Nanobody design against a Gluconobacter Arc family protein

The target is an Arc family DNA-binding protein from Gluconobacter, or possibly one domain of it, with this sequence: MADEDRYTRITLRIPKELTALLKAAADDSSHSMNAEIVQRLEQSFHNDAFIEVNDDMAEVNLTLAMDMFEWKKEILDSVENDPAATEIEKAIASHEFDKAQRHMRSLFSAVRLSAPLKAELAKRKIR

Its binding site is mostly helical and mixes hydrophobic and charged side chains. The binder is a nanobody (VHH) that starts as: QVQLVESGGGLVQPGRSLRLSCAASGYRVSLFENAWYRQAPGKQRELVASIYGIGRTNYADSVKGRFTISRDNGKNTVYLQMNSLKPEDTAVYYCNVADGLYWGQGTQVTVSS

The predicted pose of the binder on its target:
């Protein structure tokens, strides 16, 4: 009874090759052309929201890991050059540095880097 | 040799407070990440709080707003202030440095009415 009221009519100009792909996909899914297009548009917005949330969390986690890595590196360098540092302190510093480095590197492989973050990494010379 | 000696545990009623201390020797607490872990019977040891750098802190969600980690670099001691204690906080609490490399012997905290 109210289903027709939830639709807006618009006119689009779509490249012929894309229209052929849409028709083939609609036939394969047993959808009308309209249903196939609507589903793909809904998926696109859903995917954008999902990607944006995951990218934000990954960049936050990477930034925190970079800060931790830099602090552990400063401590390792300080302890290695400190005549008052014990061999135990040098071992602890090396252990913490290695763990922080591995953690940061594992997060690099999971992150799709934004241009600002790539520029920041280049400035810090983090490899 | 690294030594971590915990103290301040005990039996307390729900809603009360305790302060745990970890006296460290063999390393300077200011240089490294120090943490408190806890282990309840039949459960895995879990991170409670950590402190590093110029005083940055991290907390488990279950204790945020109730527990505070701190340190006194002059006494080479790490603290855990535990407020608004709940029966679920009952555990052996361990002091740690270097992400599990060195541990104290633990101190029992029991929260029971």
């Amino acid at each position: 009874m109210a289903d027709e009221d939830r639709y807006t009519r618009i006119t689009l100009r779509i490249p012929k090759e894309l229209t052929a792909l849409l028709k083939a996909a609609a036939d394969d899914s047993s959808h009308s052309m309209n249903a196939e297009i609507v589903q793909r548009l809904e998926q696109s917005f859903h995917n954008d929201a999902f990607i944006e949330v995951n990218d934000d969390m990954a960049e936050v986690n990477l930034t925190l890991a970079m800060d931790m890595f830099e602090w552990k590196k400063e401590i390792l360098d300080s302890v290695e050059n400190d005549p008052a540092a014990t061999e135990i302190e040098k071992a602890i510093a090396s252990h913490e540095f290695d763990k922080a480095q591995r953690h940061m590197r594992s997060l690099f492989s999971a992150v799709r880097l934004s241009a600002p973050l790539k520029a920041e990494l280049a400035k810090r010379k983090i490899r | 040799q690294v030594q971590l000696v915990e103290s301040g545990g005990g039996l307390v009623q729900p809603g009360r407070s305790l302060r745990l201390s970890c006296a460290a020797s063999g390393y300077r607490v200011s240089l490294f990440e120090n943490a408190w872990y806890r282990q309840a019977p039949g459960k895995q040891r879990e991170l409670v709080a950590s402190i590093y750098g110029i005083g940055r802190t991290n907390y488990a969600d279950s204790v945020k707003g109730r527990f505070t980690i701190s340190r006194d670099n002059g006494k080479n001691t790490v603290y855990l202030q535990m407020n608004s204690l709940k029966p679920e906080d009952t555990a052996v609490y361990y002091c740690n440095v270097a992400d599990g490399l060195y541990w104290g012997q633990g101190t029992q905290v029991t929260v029971s009415s």

Numbering runs sequentially along each chain and follows no antibody scheme. All structures and binding outcomes here are computational estimates, and none has been measured.

In the starting design, the initial running best, CDR1 puts Phe32 against target Ile75, Glu89, Ile92, Ala93 and Glu96, and Tyr27 against target Ile92. Binder Arg28 forms salt bridges with target Asp82 and Glu89, and binder Glu33 forms one with target Lys72. CDR2 rests Tyr52 on target Met68 and Trp71, while CDR3 lies along the target helix from Ile92 to Lys99.

The change F32L greatly reduces predicted binding. Where phenylalanine sits among the target's isoleucines and their neighbours, leucine leaves the nanobody without a reliable placement. Hydrophobicity alone seems insufficient, and the ring's size and flatness probably matter.

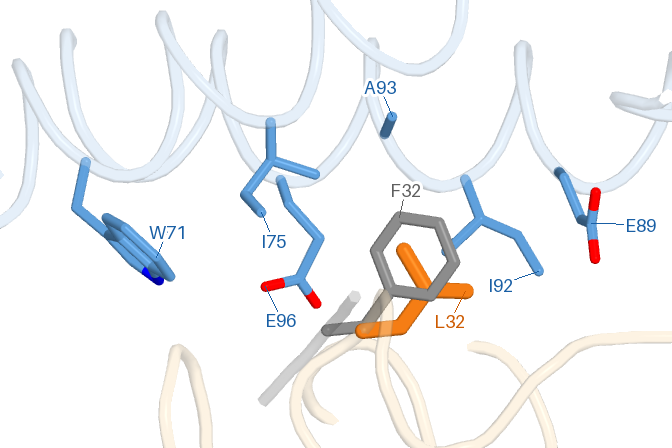
F32L, with the old side chain in gray, the new one in orange, and target Trp71, Ile75, Glu89, Ile92, Ala93 and Glu96 in blue. In every panel, a dashed line is a polar contact in that particular model; the text goes by what most predictions agree on, which may be fewer bonds.

F32K+E33N+Y52A is far less likely to bind, by the model, which finds no dependable complex. The design puts a charge in place of the Phe32 ring, neutralizes the partner of target Lys72 and removes the ring lying on target Met68 and Trp71. Any of these could contribute.

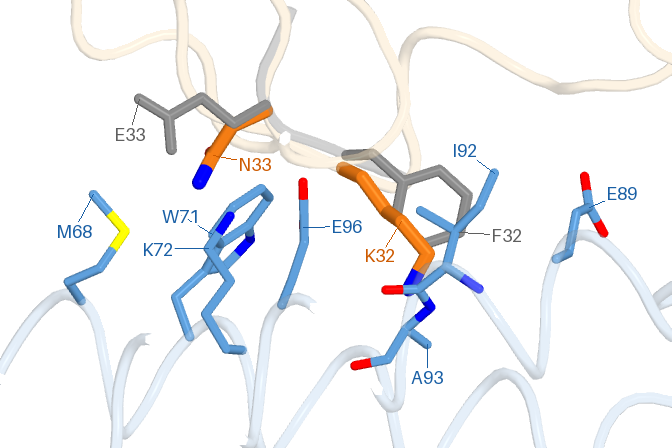
F32K and E33N laid onto the earlier pose, near target Lys72, Ile92 and Glu96.

L31K+E33K+R56Y is expected to hurt. Beforehand, binder Leu31 only grazes the target and Arg56 has no stable partner; afterwards, the pose is uncertain. Lysine at binder position 33 may repel target Lys72, though the three changes cannot be separated.

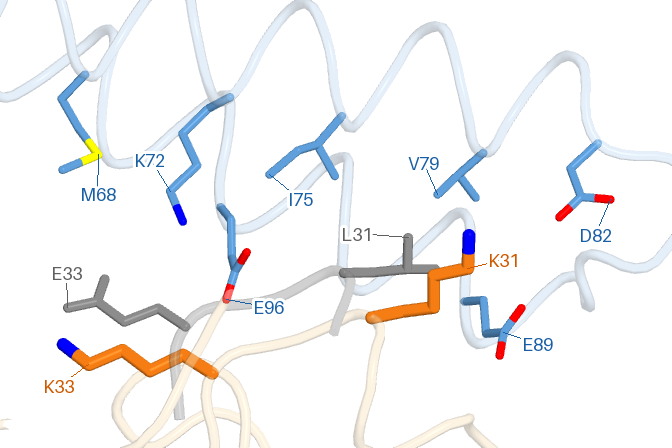
E33K and L31K, with target residues including Lys72, Ile75, Val79 and Glu96.

G53S leaves predicted binding essentially unchanged. Glycine brushes target Trp71, and serine brushes Ile75 as well. Binder Ile54 comes to rest on target Trp71, but Phe32 loses target Ile75 and Glu33 loses its salt bridge, so gains and losses may cancel.

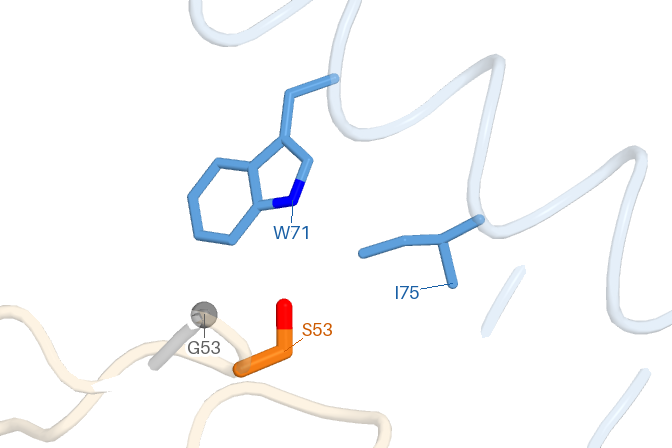
G53S beside target Trp71 and Ile75, with the old binder laid onto the new pose.

D99S is predicted to be harmless but no help, so the starting design remains the running best. Serine keeps both the backbone hydrogen bond and the packing with target Lys99, neither of which requires a negative charge. Binder Ala98 stops packing against target Glu96 at no evident cost.

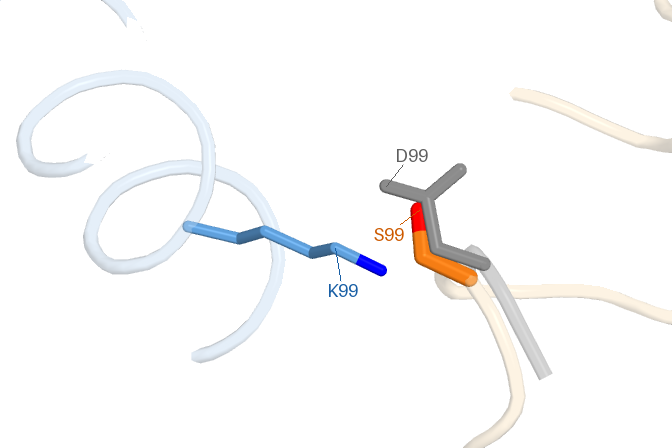
The binder's D99S beside target Lys99.

With Y52W, predicted binding is improved, and the design becomes the running best. The larger ring keeps tyrosine's contacts with target Met68 and Trp71 and extends to Asp67, which also gains a salt bridge from binder Arg56. Broader coverage of this helix plausibly explains the gain.

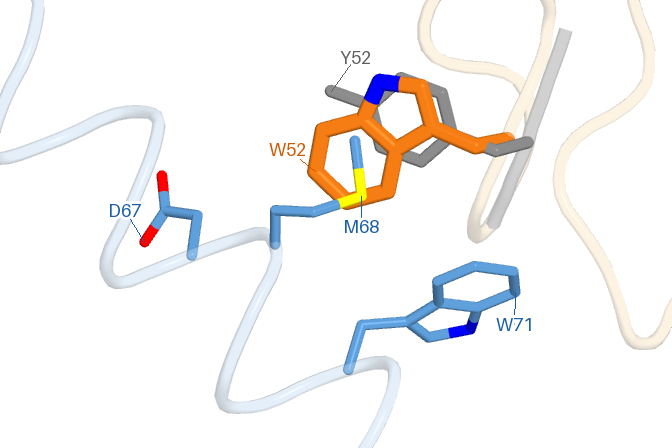
Y52W with target Asp67, Met68 and Trp71.

Adding L31F has a negative predicted effect. Leucine lies against target Ile75 in the running best, and phenylalanine reaches both Ile75 and Val79. The contacts do not explain the decline, but they show that touching more of the target need not help.

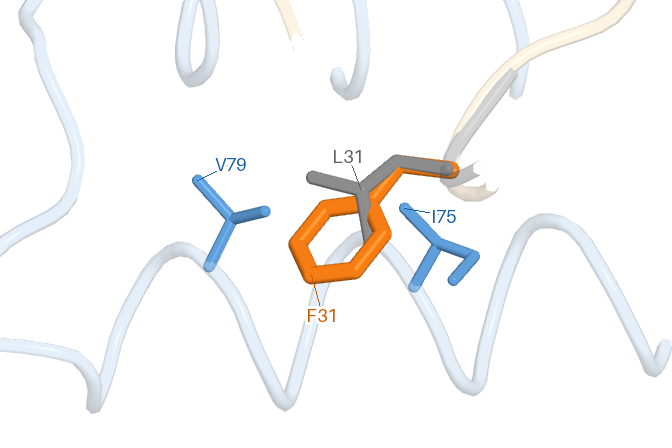
L31F near target Ile75 and Val79, with the old binder laid onto the new pose.

F32Y is predicted to be very harmful, and no trustworthy pose remains. Tyrosine adds only a hydroxyl, so the space around target Ile75, Ile92 and Ala93 may lack either room or a hydrogen-bonding partner for it. Together with the leucine result, this suggests a close fit to phenylalanine.

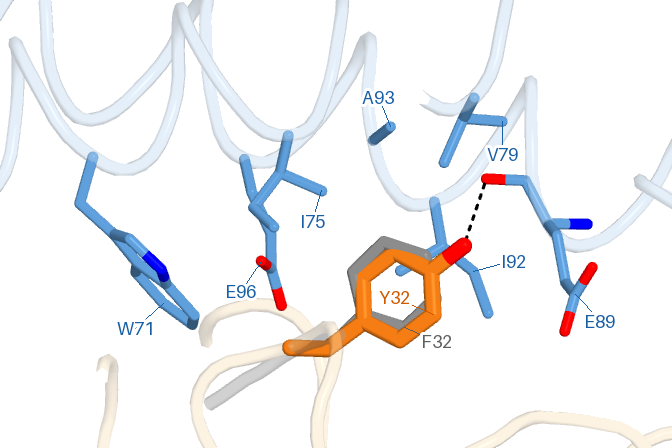
F32Y among target residues including Ile75, Glu89, Ile92, Ala93 and Glu96.

Y27E sharply reduces predicted binding. The ring that covers target Ile92 is gone, and the model cannot place the nanobody with confidence. Glutamate is a poor partner for isoleucine and may also be repelled by target Glu89.

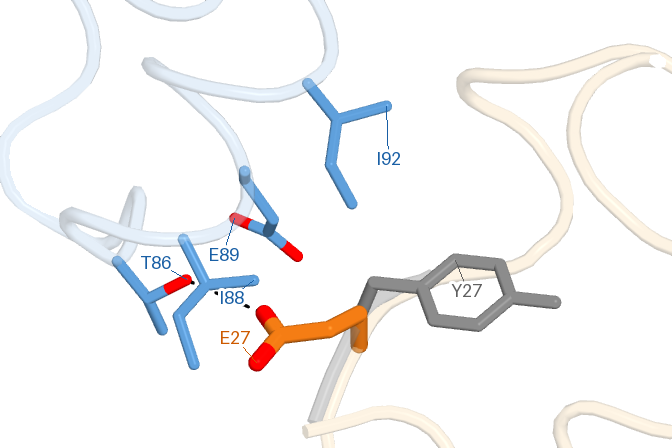
Y27E with target Thr86, Ile88, Glu89 and Ile92.

L31H makes the design less likely to bind, by the model. Histidine keeps leucine's contact with target Ile75, and binder Ala98 gains a backbone hydrogen bond to target Glu96, so the contacts offer no clear cause. Since phenylalanine also falls short, leucine's shape may suit this spot better than a ring.

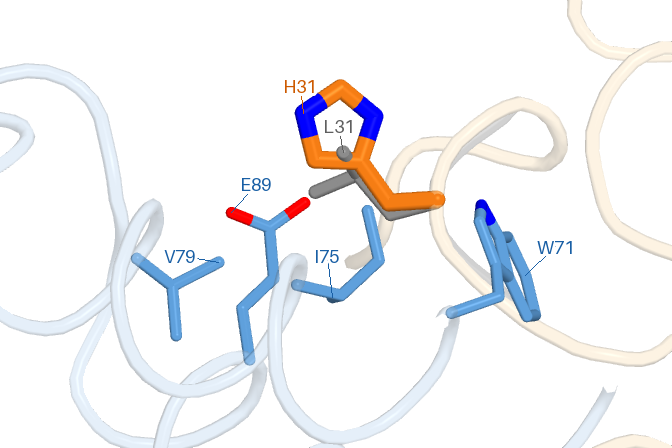
L31H with target Trp71, Ile75, Val79 and Glu89.

The predicted effect of R56N is neutral, and the change is not kept. The salt bridge to target Asp67 disappears and asparagine finds no lasting partner, while binder Leu101 picks up target Ile92. That bridge appears dispensable here, or the new packing offsets it.

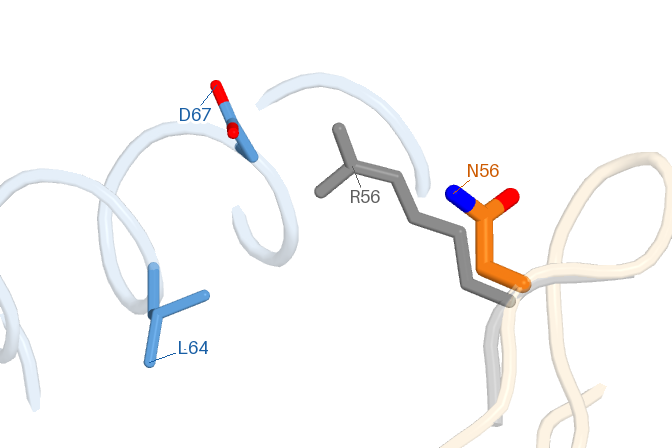
R56N with target Leu64 and Asp67.

R28W+F32V+G53S is expected to hurt badly, and it yields no convincing complex. Tryptophan cannot replace arginine's salt bridges to target Asp82 and Glu89, and valine is much smaller than phenylalanine. These are likelier causes than G53S, which is neutral on its own in the starting design.

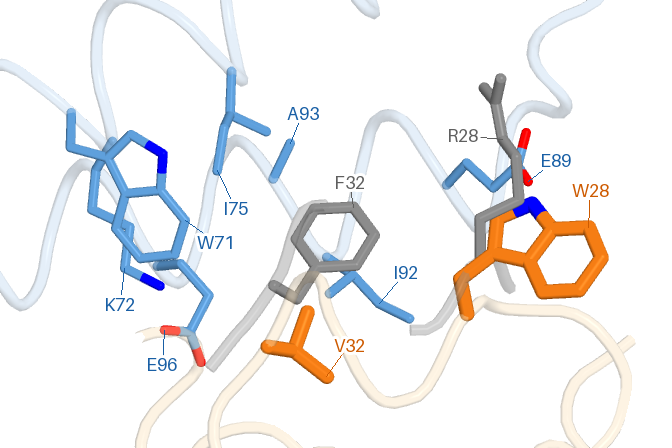
F32V and R28W, with target residues including Ile75, Glu89 and Ile92.

E33D+G53S+I54R improves predicted binding, and all three changes join Y52W in the running best. Binder Asp33 keeps the salt bridge to target Lys72 and the backbone hydrogen bond to target Glu96, and now packs against the latter despite their like charges. Binder Ser53 hydrogen-bonds to target Trp71, and Arg54 lies against that ring, where isoleucine has no consistent contact.

The surroundings shift too: binder Leu101 gains target Ile92, Leu31 loses target Ile75, and Trp52 loses target Asp67 and Trp71. The new hold on Trp71 may be what helps, but no single change can be credited.

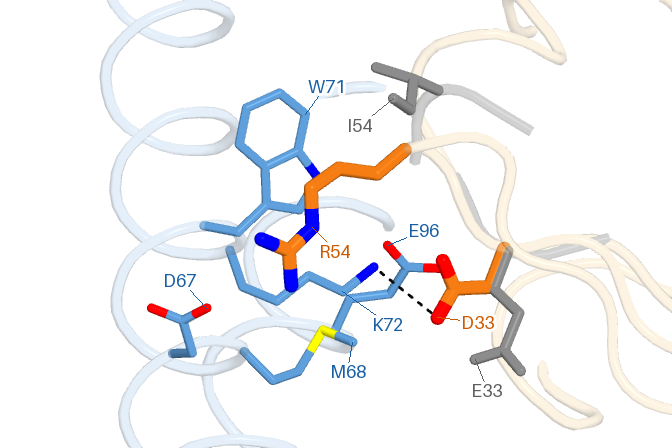
E33D and I54R with target Asp67, Met68, Trp71, Lys72 and Glu96, the old binder laid onto the new pose.

D33Y has a strongly negative predicted effect and leaves the pose unresolved. Tyrosine removes the charge that pairs with target Lys72 and probably crowds the space beside target Glu96. This fits the earlier designs carrying asparagine or lysine here, which also lack the acid.

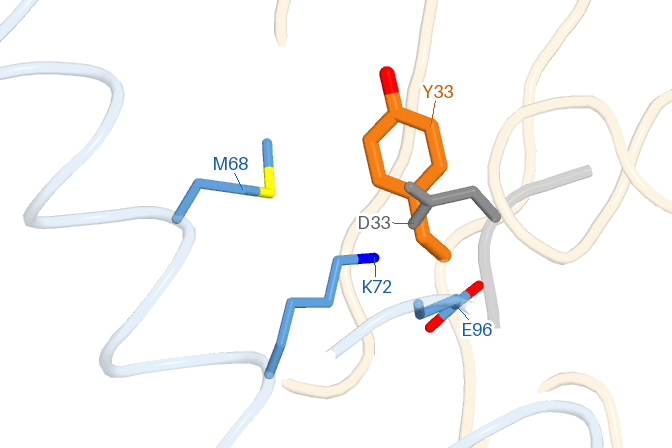
D33Y with target Met68, Lys72 and Glu96.

W52D is predicted to be helpful and is carried into the running best. Tryptophan by now rests only on target Met68, and aspartate makes no persistent contact, but the salt bridge from binder Arg56 to target Asp67 is re-established. The benefit is probably indirect. A large ring may be useful while it covers target Trp71, whereas with Ser53 and Arg54 doing that job, a small residue may let CDR2 settle better.

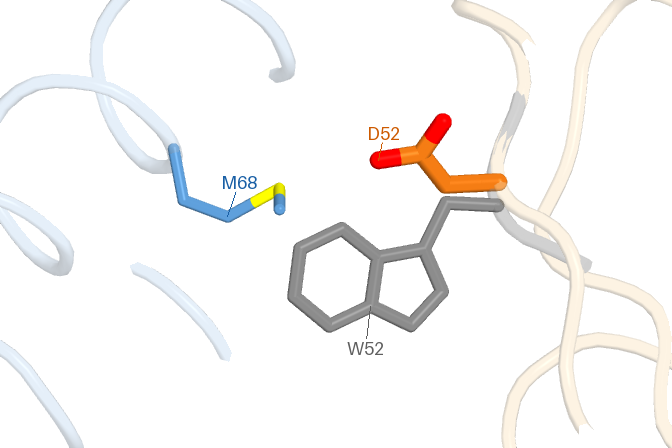
W52D beside target Met68.

With R54S+R56K+A98V, predicted binding is much reduced. Binder Ser54 still touches target Trp71, but the salt bridges that both arginines make with target Asp67 are gone. Binder position 98 trades target Glu96 for Ile92 and His95, both of which binder Leu101 loses, and Phe32 slips off target Ile75. New hydrogen bonds from binder Ser53 to target Lys72 and binder Asp99 to target His95 do not appear to compensate. The lost charge pairs, the rearranged CDR3 or both could be responsible.

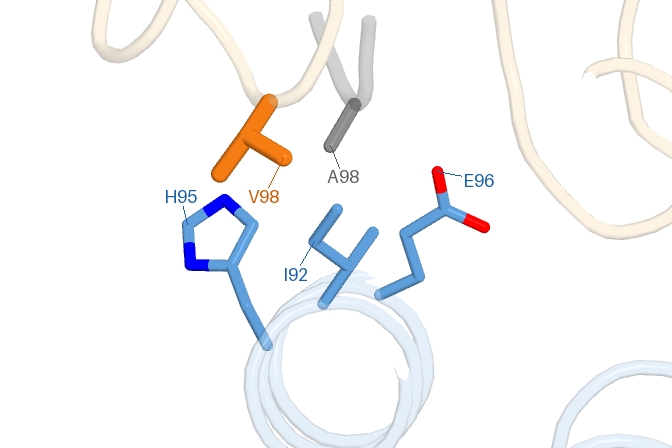
A98V with target Ile92, His95 and Glu96.

The best design overall is E33D+Y52D+G53S+I54R. Its predicted binding is far better than that of the start, and its modelled interface is moderately confident. Its sequence is: QVQLVESGGGLVQPGRSLRLSCAASGYRVSLFDNAWYRQAPGKQRELVASIDSRGRTNYADSVKGRFTISRDNGKNTVYLQMNSLKPEDTAVYYCNVADGLYWGQGTQVTVSS

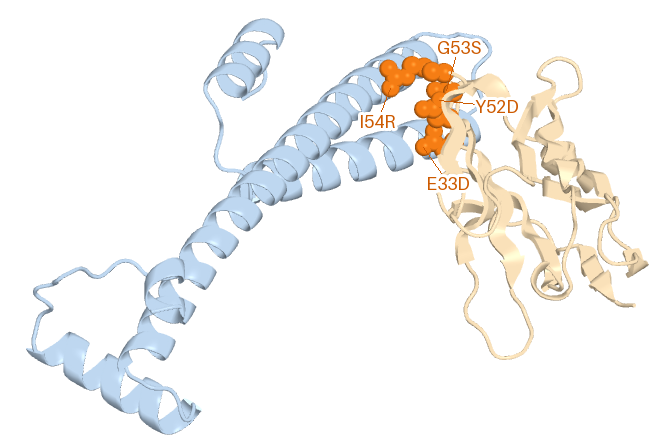
The whole final complex, with the target in pale blue, the binder in pale orange and the side chains that differ from the start as orange spheres.

The predictions favor a binder anchored by CDR1: phenylalanine at 32 against target Ile75, Ile92 and Ala93, tyrosine at 27 on target Ile92, and an acidic residue at 33 facing target Lys72. Arginine at 28 complements target Asp82 and Glu89, although it is never changed alone. In CDR2 they favor serine at 53 and arginine at 54 on target Trp71, arginine within reach of target Asp67 and, in that setting, aspartate over tryptophan at 52. In CDR3, Ala98, Leu101 and Tyr102 cover target Ile92, His95 and Glu96, while binder position 99 tolerates serine.

The predictions argue against replacing binder Phe32 even with a similar residue, putting an acid at 27, giving up the acid at 33, placing a ring at 31, or removing both CDR2 arginines while enlarging Ala98.